# Shaping a minibinder against a HypC/HybG/HupF chaperone

The target is a HypC/HybG/HupF family hydrogenase formation chaperone from Actinomycetes, or possibly one domain of it: MCLGMPGRVVDVLDAPRQSAIVDVDGKRREVSVSMLELAGQPGVRVGDWVVVHLGLAMTRIDETEARHLLESMRELTDLYERELSVDL

The starting design is a 64-residue minibinder with three helices: SKEYEELVRVIVKEARKLVGNDREELRSIAHAASLVVVELYHQNPNVEAIKEKIKKIVKLIVSQ

Predicted complex (target, then binder):
């Protein structure tokens, strides 16, 4: 439901902004790259693919990891849905 | 996996501290945090190291 949208980095803005311009479905958007630093993926570059959600680049992704991401997200989604349902 | 179960519990715990018990809000935060946690685990499957980052990850998500 709240899946991030894939986008390709087309520009990296100078350090004060900590942001990048990402092309998502043919539209350019400015997104923060602060989450990538927390995720151990600093140094985003033009040409990188990222998942965009909530104005953040959430994670860097490549084609070889896409299947693993989808499979892991299915497991994590099942787990957090169960955790949320424990509240009665 | 046991590792993902533990990580998810911490994600939800930290999210509840910041936004309370609104299920839809918690679901949105958990989904976004899980995207980051899956990548961290793929890079280095060190559950304790990842747990230490979850509070900051959740805070950043909520602040957006």

The target site combines strand residues, including V51, H53 and M58, with two helical regions. One carries M35 and L38; the other displays L69, M73, L76, Y80 and L84 among several glutamates. The structures and outcomes here are all computed, and none of these binders has been made or measured.

Each mutant is built on the current lead, initially the starting design, and compared with it.

## The middle helix

Problem: The starting binder has no reliable placement on the target, so its contacts are unknown. What do S34->W and Q43->V do in helix 2?

Solution: The mutant scores below the start. Both changes make polar positions hydrophobic, but the placement remains uncertain and offers no explanation.

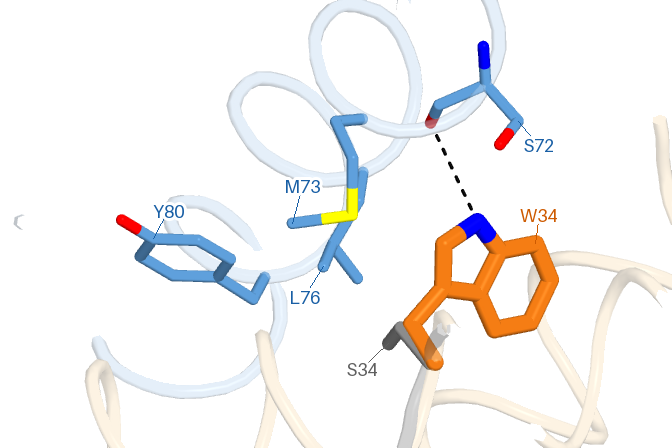
Binder S34->W near target S72, M73, L76 and Y80, with the old side chain gray, the new one orange and target residues blue. The close-ups each come from a single predicted structure, whose polar contacts are dashed; the text counts only contacts that most of the models share.

Problem: What about reversing a charge on the same helix with E39->R?

Solution: It scores about level with the start, still without a dependable pose.

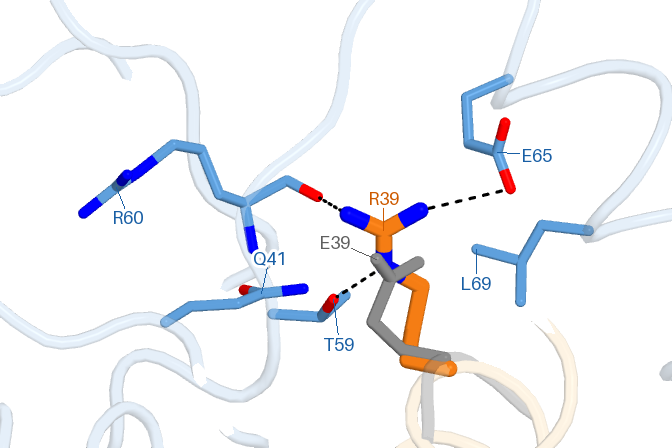
Binder E39->R near target Q41, T59 and E65.

Problem: V36->Y puts an aromatic ring on helix 2. Does it matter?

Solution: The result is essentially unchanged, and the binder's position stays unresolved.

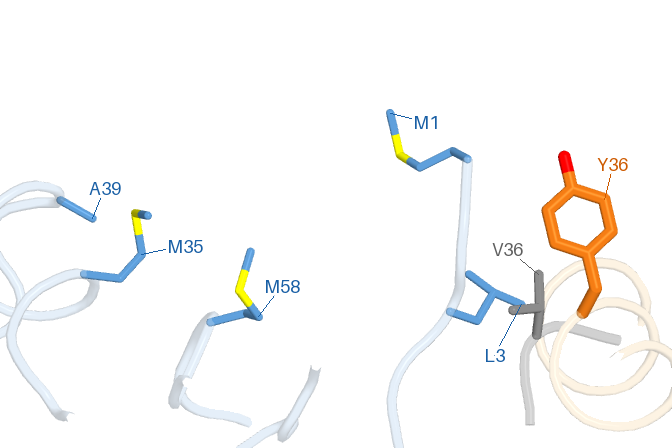
Binder V36->Y near target M35, A39 and M58.

Problem: How does E39->R fare alongside A49->E in helix 3?

Solution: The pair roughly ties the start, again with no trustworthy contacts. None of the changes so far is kept.

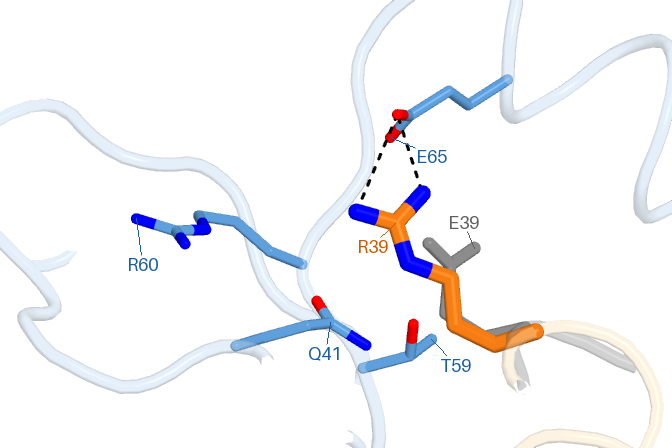
Binder E39->R near target Q41, R60 and E65.

Problem: A32->G removes a methyl group from helix 2. What follows?

Solution: This mutant scores far above the start and becomes the current lead. The binder now has a defined pose, with G32 just grazing target H53 and M58. Glycine usually costs helix stability, so the likely benefit is clearance: without a side chain here, the helix can lie close against the target's strands.

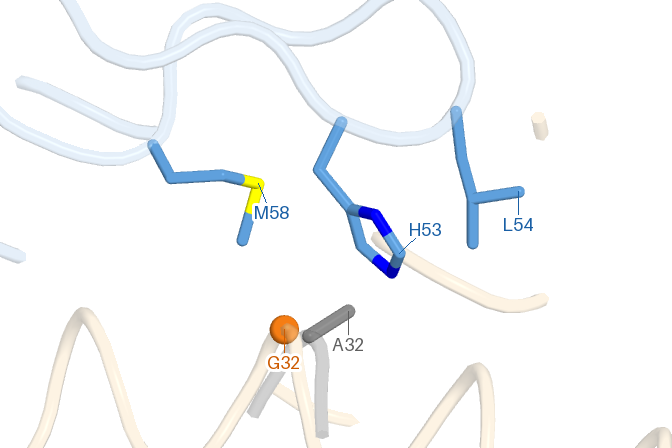
Binder A32->G near target H53, L54 and M58.

## Along the target's long helix

Problem: Binder R9, in helix 1, only brushes target E83. What does R9->F do?

Solution: It scores level with the current lead and is not kept. F9 rests against target E83, but a phenyl ring probably gains little from a charged neighbor.

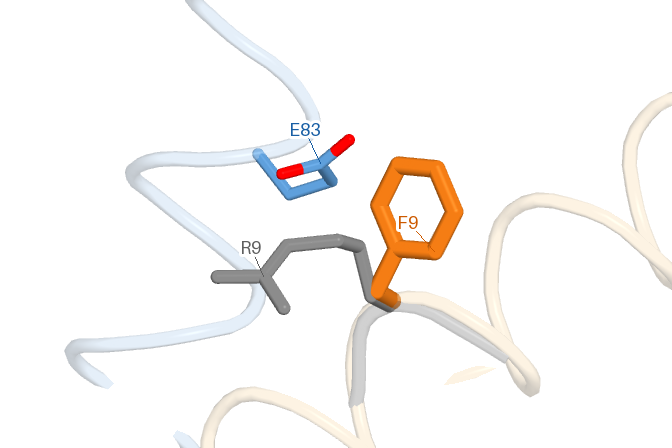
Binder R9->F near target E83.

Problem: Binder V12 lies against target E83 and L84, while binder I57 meets target M35 and L38. What happens with V12->W and I57->M?

Solution: The mutant scores far below the current lead. W12 extends its reach to target D87 and L88, and binder H31 gains a hydrogen bond to the target G4 backbone, but M57 loses target L38. Tryptophan's bulk or methionine's flexibility could be responsible; the pair cannot tell us which.

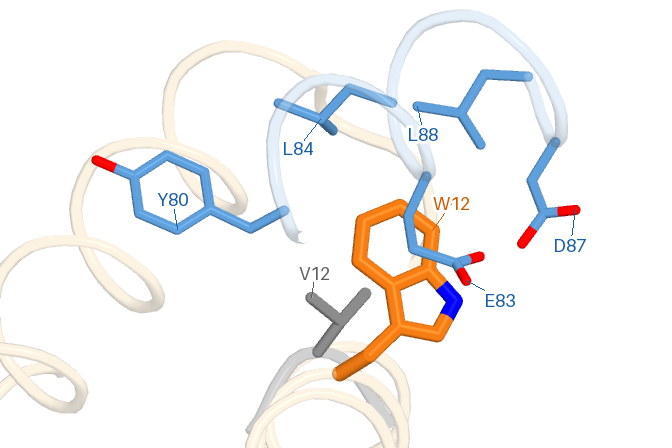
Binder V12->W near target E83, L84, D87 and L88.

Problem: Binder E5 touches target L79, and binder H31 hydrogen-bonds to the target's Y80 and L3 backbone. How do E5->L and H31->Y compare?

Solution: They score about the same as the current lead, which stays. L5 still meets target L79, while Y31 bonds to the target backbone at L3 and G4 and contacts H53 and M73 instead of Y80. Polar contacts appear elsewhere, but binder L35 and E39 lose partners, so gains and losses may cancel.

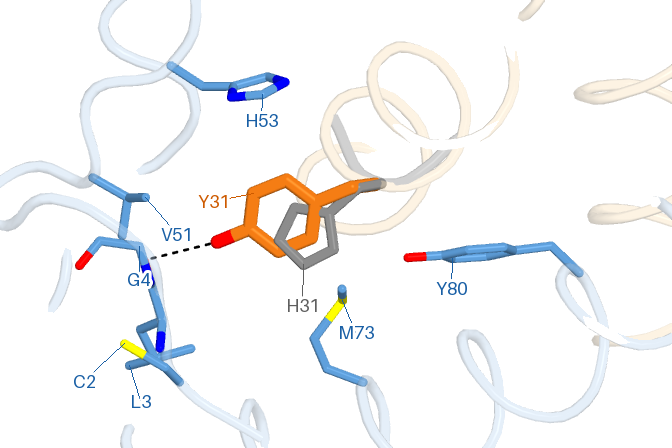
Binder H31->Y near target L3, G4, H53 and Y80.

Problem: Binder L26 touches target L84, and binder L35 sits among target M58, L69 and M73. What do L26->F and L35->T bring?

Solution: Together they score below the current lead. F26 adds target Y80, but T35 retains only target L69, and binder H31 loses its hydrogen bonds. Small, polar threonine may underfill this hydrophobic patch, though F26 could also disturb its neighbors.

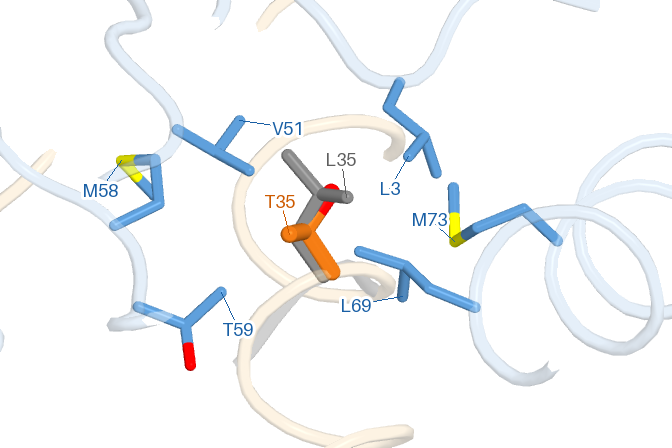
Binder L35->T near target M58, L69 and M73.

## Around the rim

Problem: Binder E39 hydrogen-bonds to target Q41 and touches T59, close to the target's negatively charged E65. What does E39->A do?

Solution: It scores about even and is set aside. The alanine only skims target A39, Q41 and T59. Relief from charge repulsion may offset the lost hydrogen bond.

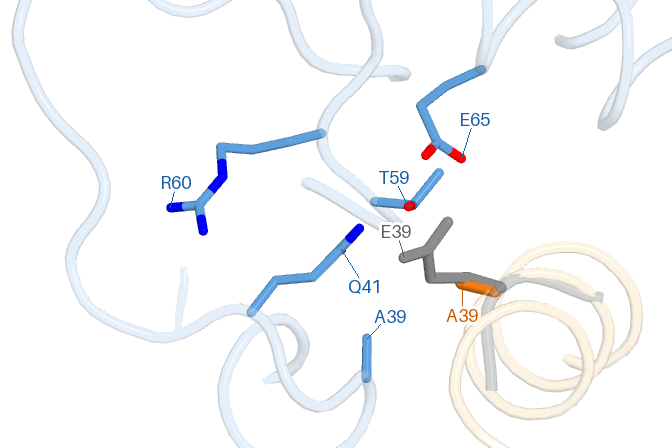
Binder E39->A near target Q41, T59 and E65.

Problem: Binder V8 nestles among target L76, L79 and Y80, while binder N21, in a loop, grazes target L88. How do V8->F and N21->H fare?

Solution: This pair scores far below the current lead. Neither new residue holds a consistent target contact, and binder S1 and Y4 lose their hydrogen bonds to target E75 and S72. Phenylalanine may be too large here and shift helix 1, although its effect is not isolated.

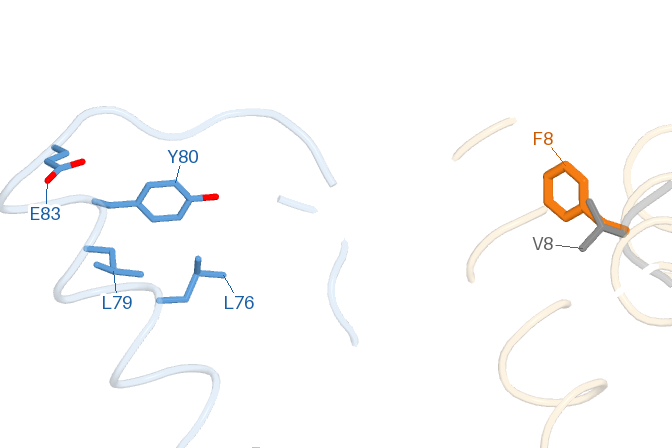
Binder V8->F near target L76, L79 and Y80.

Problem: Binder R23 hydrogen-bonds to the backbone of target L84. Does R23->K make a difference?

Solution: The mutant scores on a par with the current lead, so R23 stays. K23 scarcely reaches target L84, while binder S28 gains a hydrogen bond to target H53. The arginine's bond appears replaceable.

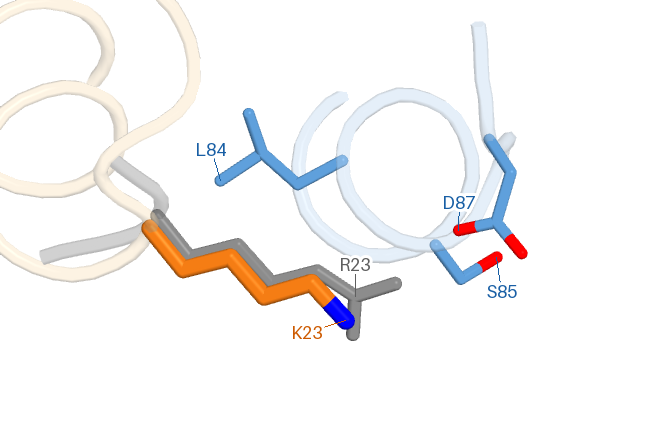
Binder R23->K near target L84, S85 and D87.

Problem: The backbone of binder S1 hydrogen-bonds to target E75, and binder S34 rests on target M73 and L76. What comes of S1->Y with S34->H?

Solution: They score far below the current lead. H34 makes hydrogen bonds to target S72 and Y80, but Y1 has no lasting partner and binder Y4 loses target S72 and E75. Either larger side chain might displace the start of helix 1.

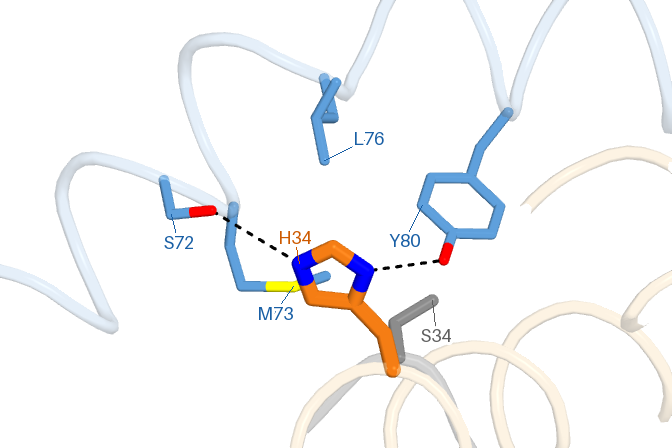
Binder S34->H near target S72, M73, L76 and Y80.

## The strands and the M35 patch

Problem: Binder K2 has no regular target partner, while binder L60 lies against target S34 and M35. What do K2->E and L60->D do?

Solution: The mutant scores far below the current lead. E2 remains unengaged, D60 only brushes target M35 and L38, and binder H31, V36 and I57 lose contacts. A short, charged side chain probably suits this greasy patch poorly, though the charge reversal at position 2 may contribute.

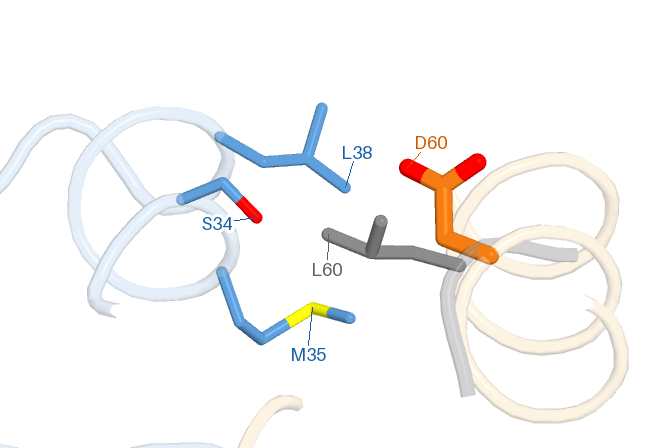
Binder L60->D near target S34, M35 and L38.

Problem: Binder R9 grazes target E83, and binder L35 contacts target M58, L69 and M73. What about R9->K with L35->Y?

Solution: This mutant scores above the current lead and replaces it, adding both changes to G32. Y35 keeps leucine's partners and also reaches target G4 and V51, while K9 still only grazes E83. Fuller packing by the ring plausibly outweighs hydrogen bonds lost from binder Y4 and H31, but neither change is tried alone.

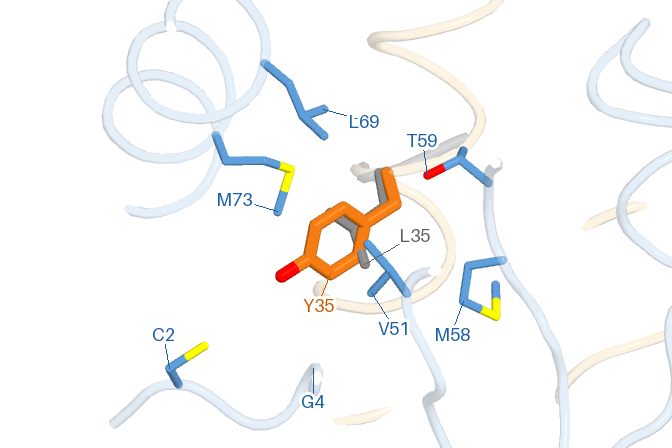
Binder L35->Y near target G4, V51, M58, L69 and M73.

Problem: Binder E39 still bonds to target Q41 near E65, and binder L60 still covers target S34 and M35. How do E39->R and L60->E perform?

Solution: The pair scores far below the current lead. R39 forms a salt bridge with target E65 and hydrogen bonds to the target's T59 and R60 backbone. E60 bonds to target S34, while binder K53 loses its bond to the target L38 backbone. E60 also puts a charge against target M35 and L38, which, as with D60, may cost more than the polar contacts return.

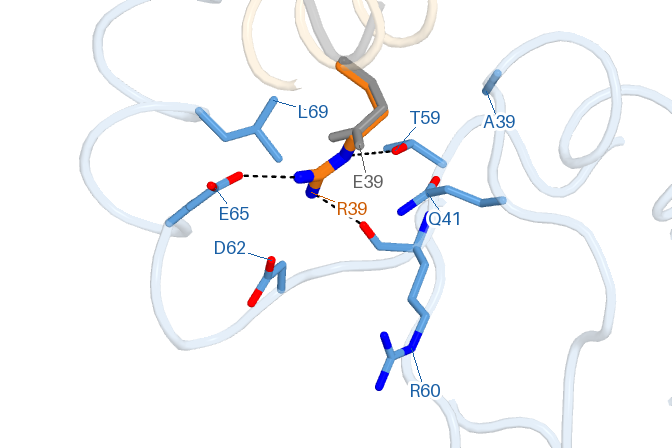
Binder E39->R near target Q41, T59, R60 and E65.

Problem: In helix 3, I57 touches target M35 and L38, and I61 touches target M35 and M58. What follows from I57->V and I61->L?

Solution: The mutant scores above the current lead, and both changes carry forward. V57 keeps only target M35, and L61 retains the same partners. Binder S28 gains a hydrogen bond to target H53, and Y35 trades packing with target G4 for T59. The helices may settle more comfortably, but the contacts give no clear cause.

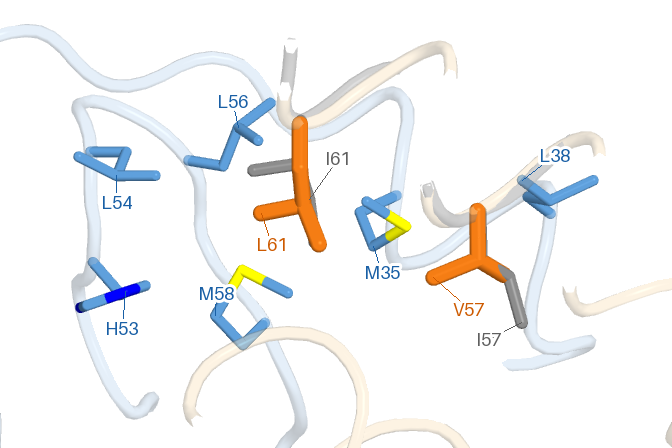
Binder I57->V and I61->L near target M35, L38 and M58.

Problem: Binder K9 now lies against target E83. What does K9->I do?

Solution: It scores much the same, and K9 stays. I9 makes only glancing contact with target E83. Like the phenylalanine mutant, this suggests a tolerant position.

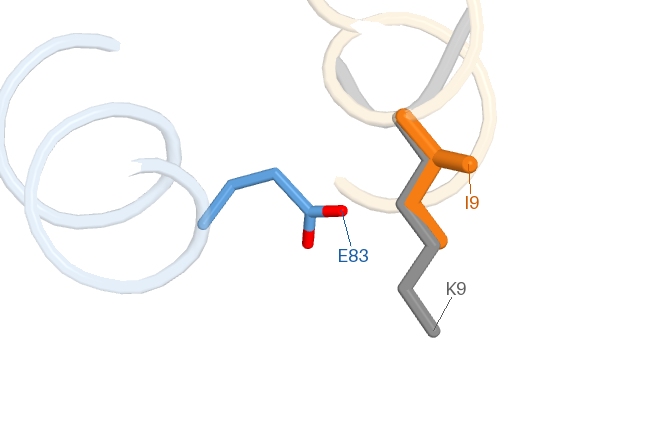
Binder K9->I near target E83.

Problem: Binder G32 skims target H53 and M58. Binder Y35 hydrogen-bonds to the target G4 backbone and contacts target V51, M58, T59 and M73. What happens with G32->Y and Y35->V?

Solution: This mutant scores far below the current lead and can no longer be placed reliably. Tyrosine at 32 probably blocks the close approach, and valine at 35 may leave a gap. Both ideas fit earlier mutants, but their shares cannot be separated.

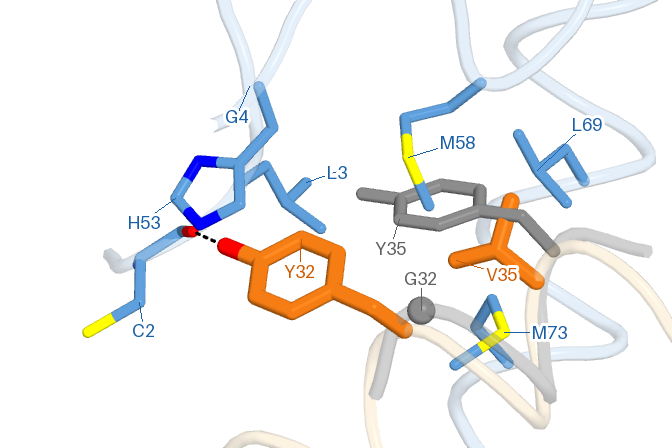
Binder G32->Y and Y35->V near target G4, H53, M58 and M73.

## The whole interface

The best design carries R9->K, A32->G, L35->Y, I57->V and I61->L. It scores far above the start and has a confidently predicted interface.

Its sequence is: SKEYEELVKVIVKEARKLVGNDREELRSIAHGASYVVVELYHQNPNVEAIKEKIKKVVKLLVSQ

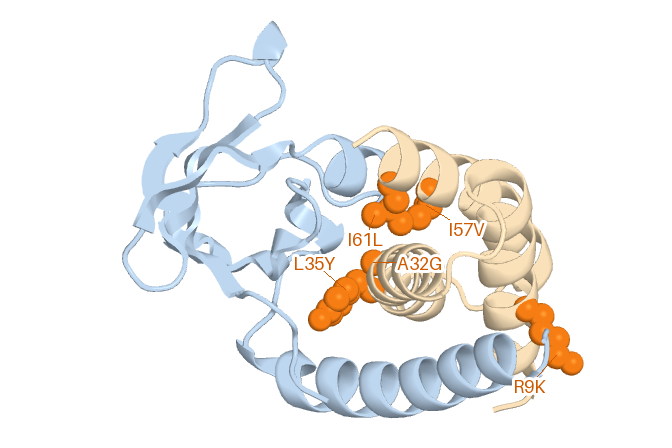
The final complex, with the target pale blue, the binder pale orange and side chains that differ from the start as orange spheres.

The predictions favor a middle helix that lies close to the target's strands. Glycine at binder position 32 has the clearest support, as the only change that helps when tried alone. At position 35, they favor a large side chain, with tyrosine spanning target V51, M58 and M73. Nearby, binder S28 and H31 supply hydrogen bonds to target H53 and Y80.

On the flanks, the favored design uses moderately sized hydrophobic residues. Binder V8 and V12 follow the target helix from L79 to L84, while binder V57, L60 and L61 surround target M35. Binder position 9 accepts varied chemistry, 23 accepts lysine and 39 accepts alanine.

The warnings come from paired changes, so they are less certain. The predictions disfavor bulky rings at binder positions 8, 12, 32 and 34, small side chains at 35, and acids at 60. Extra hydrogen bonds or salt bridges do not by themselves ensure stronger predicted binding; this target appears to favor a close fit with its hydrophobic patches covered.